User: The target is the RCK N-terminal domain-containing protein from Marinomonas: MNWLRKIGEQWFLKSKSLPKIIIVGIDTHCYQLAQTLIEHKDAEVVAFIDDEPWTNRTELLGAKVHYPSDMAALVTRKQVRLIIDFDTSEQVPESIQQELQSLPVEQIVLSHAMPQPLTCWRTQILEQLK

The starting antibody Fv, with its heavy chain (HC) and light chain (LC) each numbered sequentially, is: VH: QVQLQESGPGLVKPSETLSLTCTVSGFDIGLGEWHWVRQAPGKGLEWLGVILVIGLTNYNTPFTSRLTISVDTSKNQFSLKLSSVTAADTAVYYCARAEERALLHWGQGTLVTVSS VL: EIVLTQSPDFQSVTPKEKVTITCRASQSVGNLLHWYQQKPDQSPKLLIKHASTLESGIPSRFSGSGSGTDFTLTINSLEAEDAATYYCQQSGSSIRTFGQGTKLEIK

Expert: Every structure described here, and every gain, loss or lack of change in binding, is computed rather than measured.

User: What does LC S94D do?

Expert: LC S94 rests against target W54 and hydrogen-bonds to its backbone. With aspartate, predicted binding is much weaker. The variant has no reliable modelled placement, but a negative charge is probably costly to bury beside the tryptophan.

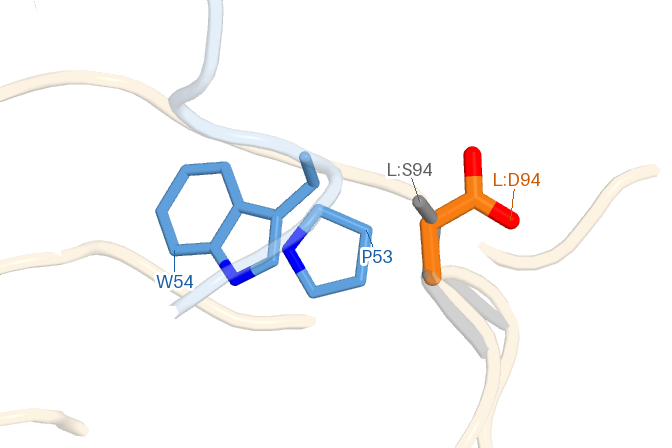
LC S94D overlaid on the parent's pose near target P53 and W54, with the old side chain gray, the new one orange and target residues blue. Only one of the repeated predictions is pictured each time, with dashes for its possible hydrogen bonds; only those that persist from model to model count as bonds in the text.

User: What about HC V50W?

Expert: HC V50, in CDR-H2, also lies against target W54. The mutation is predicted to be very harmful. How this variant would sit is uncertain, though tryptophan may simply be too large for the space valine fills.

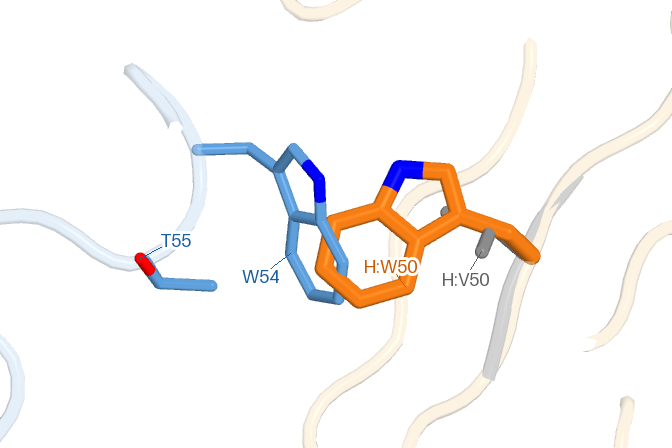
HC V50W overlaid on the parent's pose, with target W54 and T55.

User: And HC L56F, in the same loop?

Expert: HC L56 contacts target W54, T55 and T58. Predicted affinity is lower with phenylalanine. Its contacts cannot be assigned with confidence, but a rigid ring may fit this surface less well than leucine.

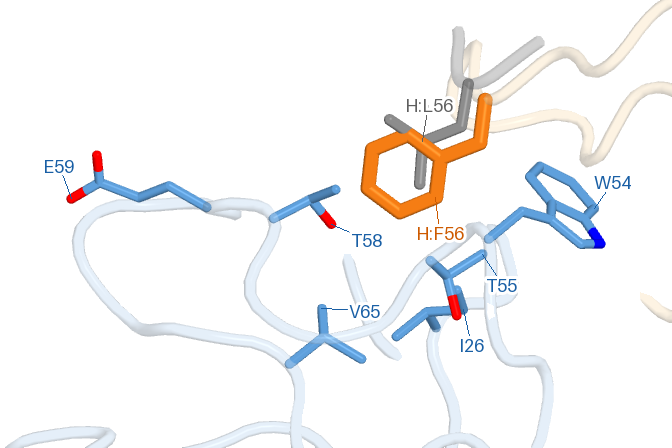
HC L56F with target residues including W54, T55 and T58.

User: What happens with the charge reversal HC E33K?

Expert: HC E33, in CDR-H1, sits close to another negative charge, target E52. Predicted binding is much stronger with lysine, and this variant becomes the parent sequence. HC K33 forms a salt bridge with target D50, so the gain likely comes from turning repulsion into attraction at an acidic patch.

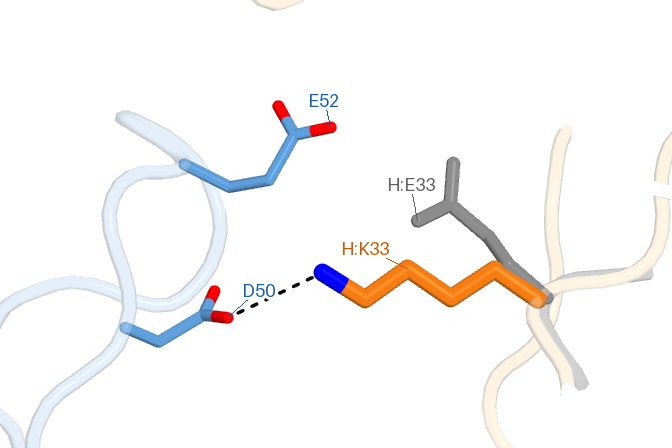
HC E33K with target D50 and E52.

User: Does LC S91T make a difference?

Expert: LC S91, in CDR-L3, has no consistent contact with the target. The mutation is predicted to be harmless but offers no gain, so serine stays. Threonine makes no lasting contact either, which probably explains the tolerance.

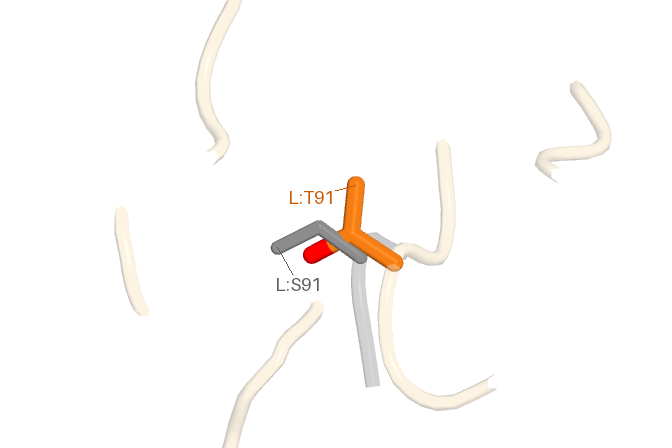
LC S91T, with no target residue near enough to draw.

User: How about the same exchange nearby, LC S94T?

Expert: This serine is the one that hydrogen-bonds to the backbone of target W54. Predicted affinity is lower with threonine. It only grazes target P53 and W54, and that bond disappears, as does one from the HC G30 backbone to target T28. The added methyl may keep the hydroxyl from lining up.

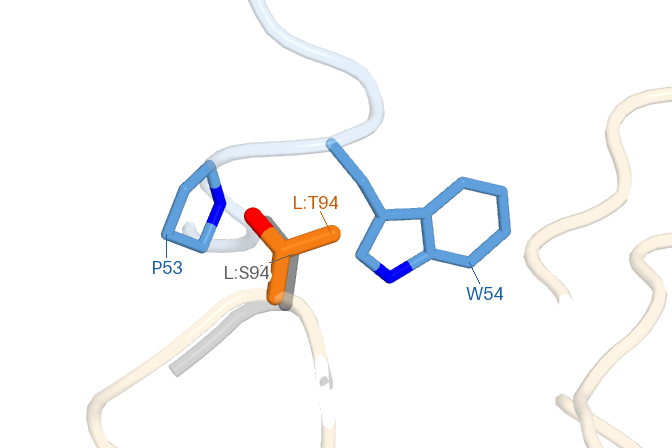
LC S94T with target P53 and W54.

User: And LC S94V?

Expert: Valine removes the hydroxyl that serine offers target W54. Predicted binding is far weaker. Valine does lie against target P53 and W54, but without the hydrogen bond. Taken with aspartate and threonine, this suggests the site needs a very small, neutral hydrogen-bonding side chain.

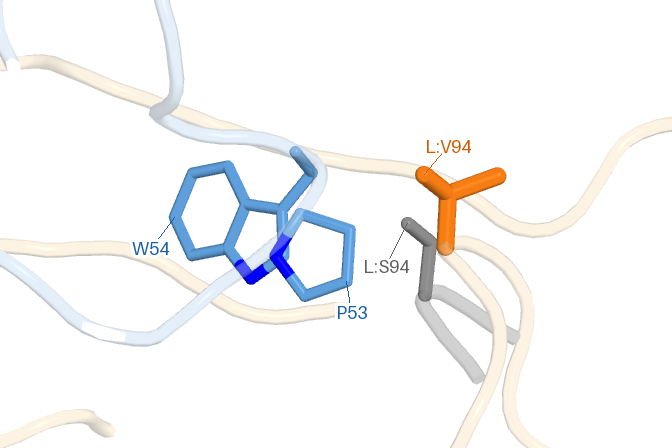
LC S94V beside target P53 and W54.

User: What does HC L56V do?

Expert: It shortens the leucine that spans target W54, T55 and T58. This is predicted to be very harmful. No dependable arrangement of the complex emerges, so it is only an inference that a short, beta-branched side chain cannot cover that surface.

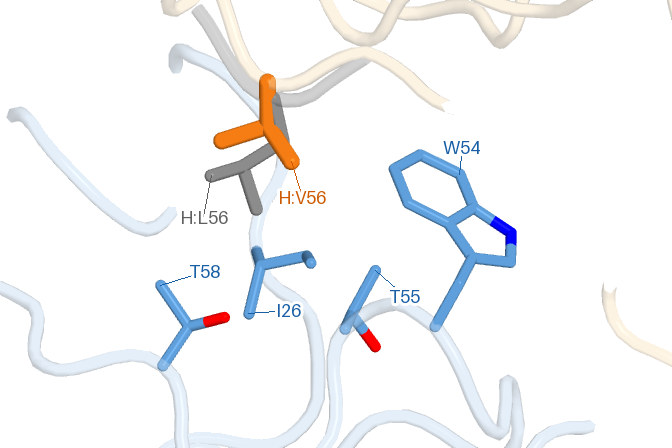
HC L56V overlaid on the parent's pose, with target I26, W54, T55 and T58.

User: HC R101K keeps the charge. How does it fare?

Expert: HC R101, in CDR-H3, lies along target D51 and E52, making a salt bridge with D51 and a hydrogen bond to its backbone. Lysine gives weaker predicted binding. It keeps the packing and that hydrogen bond but loses the salt bridge. Hydrogen bonds from HC G30 to target T28 and LC S94 to target W54 also go, along with HC L31's contact with target D27. Arginine's broader, longer-reaching tip may help hold the whole interface in register.

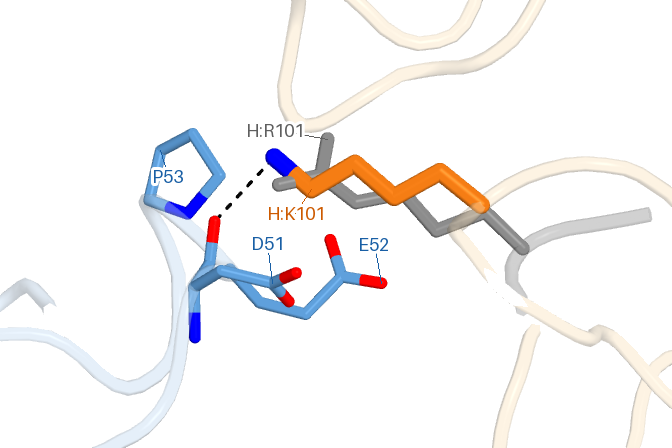
HC R101K with target D51, E52 and P53.

User: What about HC N58M?

Expert: HC N58, in CDR-H2, flanks target W54. Predicted affinity is essentially unchanged, and the parent sequence keeps asparagine. Methionine meets the same tryptophan, suggesting the amide is not essential.

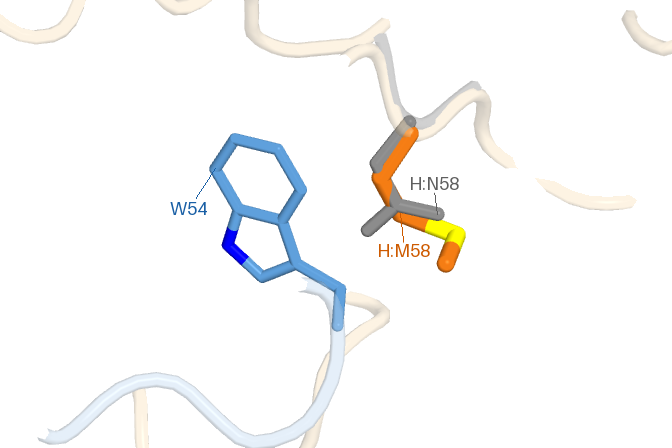
HC N58M with target W54.

User: And HC N58V?

Expert: This replaces the same asparagine beside target W54, and predicted affinity is much lower. Valine still touches W54, while HC K33 gains contact with target E52 and HC I54 loses contact with target I26. These shifts do not clearly explain so large a drop. Perhaps branching near the backbone, which asparagine and methionine lack, disturbs the loop.

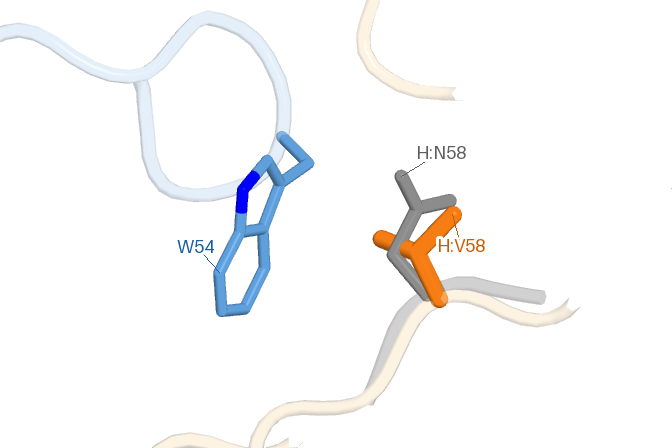
HC N58V beside target W54.

User: What happens with LC R96W?

Expert: LC R96, in CDR-L3, forms a salt bridge with target E52. The mutation is predicted to be helpful and joins HC E33K in the parent sequence. Tryptophan only brushes E52, which now pairs with HC K33. Meanwhile HC L56 loses contact with target T55, and HC R101 loses its salt bridge with target D51. The net gain is not obvious from these contacts, but the lysine may serve E52 well enough to make a second nearby positive charge unnecessary.

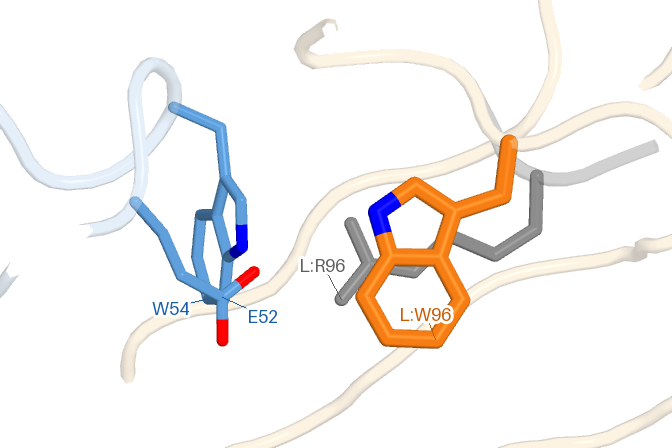
LC R96W with target E52 and W54.

User: How does HC T57N compare?

Expert: HC T57 has only marginal contact with target W54. Predicted binding is about the same, so threonine is retained. Asparagine is just as peripheral, and probably neither contributes much.

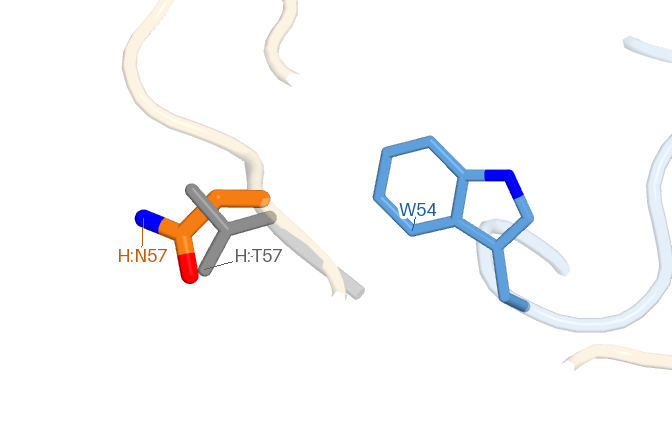
HC T57N with target W54.

User: What about HC L56Q?

Expert: In the current parent sequence, HC L56 rests on target W54 and T58. Glutamine is predicted to be harmful. It still touches W54 and makes a hydrogen bond to T58, but that bond may not repay the cost of taking a polar amide out of water.

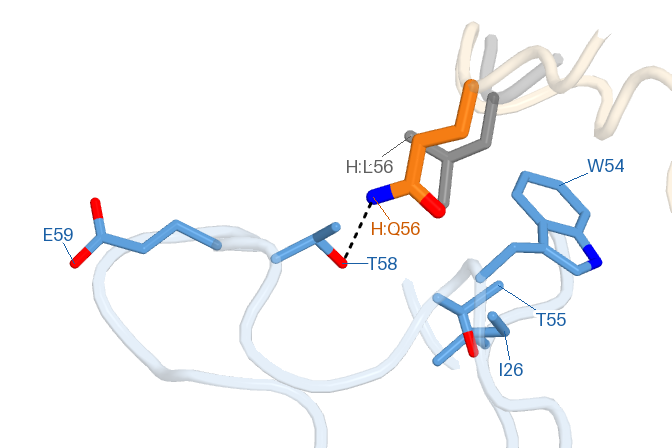
HC L56Q with target residues including W54 and T58.

User: What does HC V53G do?

Expert: HC V53, in CDR-H2, just skims target T28. Predicted affinity is higher with glycine, which is carried into the parent sequence. Glycine itself hardly reaches T28, but neighbouring HC I54 gains contacts with target D27 and T28. Less bulk or a freer backbone probably lets the isoleucine settle closer.

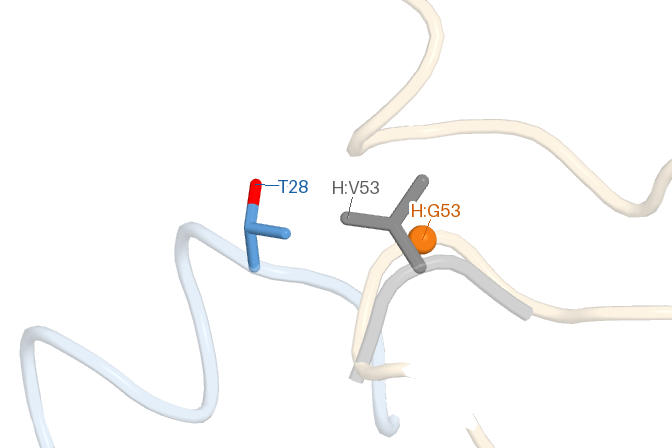
HC V53G with target T28.

User: And HC L56M?

Expert: The leucine still contacts target W54 and T58. Methionine leaves predicted binding about level, so leucine stays. The new side chain touches target W54 and L60. A flexible, nonpolar residue of similar size seems to be accepted where shorter, aromatic or polar ones are not.

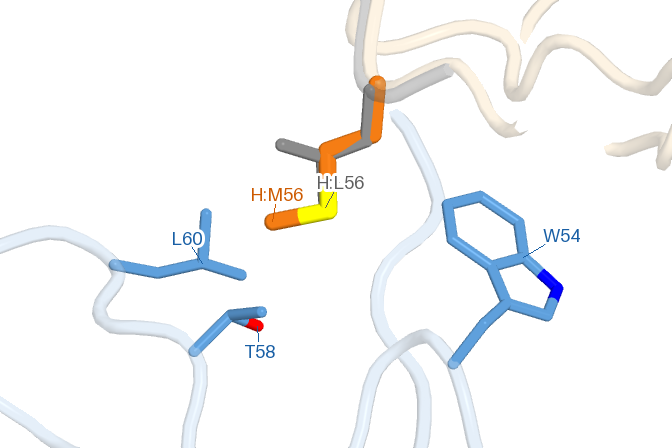
HC L56M with target W54, T58 and L60.

User: Which design is best overall?

Expert: The variant combining HC E33K, HC V53G and LC R96W has much stronger predicted binding than the start, with a confidently modelled interface. Its sequence is: VH: QVQLQESGPGLVKPSETLSLTCTVSGFDIGLGKWHWVRQAPGKGLEWLGVILGIGLTNYNTPFTSRLTISVDTSKNQFSLKLSSVTAADTAVYYCARAEERALLHWGQGTLVTVSS VL: EIVLTQSPDFQSVTPKEKVTITCRASQSVGNLLHWYQQKPDQSPKLLIKHASTLESGIPSRFSGSGSGTDFTLTINSLEAEDAATYYCQQSGSSIWTFGQGTKLEIK

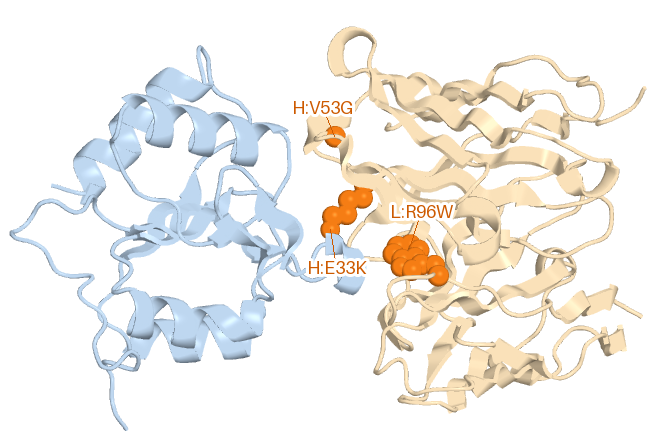
The final complex, with the target pale blue, the binder pale orange and the side chains changed from the start as orange spheres.

User: What does this target want from a binder?

Expert: The predictions favor positive charge facing the acidic target stretch of D50, D51 and E52, with lysine at HC 33 and arginine at HC 101. With that lysine present, they prefer tryptophan to arginine at LC 96, so a residue that makes a salt bridge is not automatically worth keeping.

Target W54 is the other focus, surrounded by HC V50, L52, L56 and N58 and by LC S94. Here the predictions favor serine at LC 94 for its hydrogen bond, compact valine at HC 50, leucine or methionine at HC 56, and asparagine or methionine at HC 58.

Nearby, the nonpolar HC I54 covers target I26, D27, T28, Y31 and L60, apparently helped by glycine at HC 53. The HC G30 backbone hydrogen-bonds to target T28, and HC L31 meets target D27, H29 and H112. No variant tests HC 30, 31, 52 or 54, so their roles rest on modelled contacts alone.

The predictions argue against an acidic residue at HC 33, lysine at HC 101, aromatic bulk at HC 50 or 56, and glutamine at HC 56. They also disfavor aspartate at LC 94 and beta-branched replacements at HC 56, HC 58 and LC 94.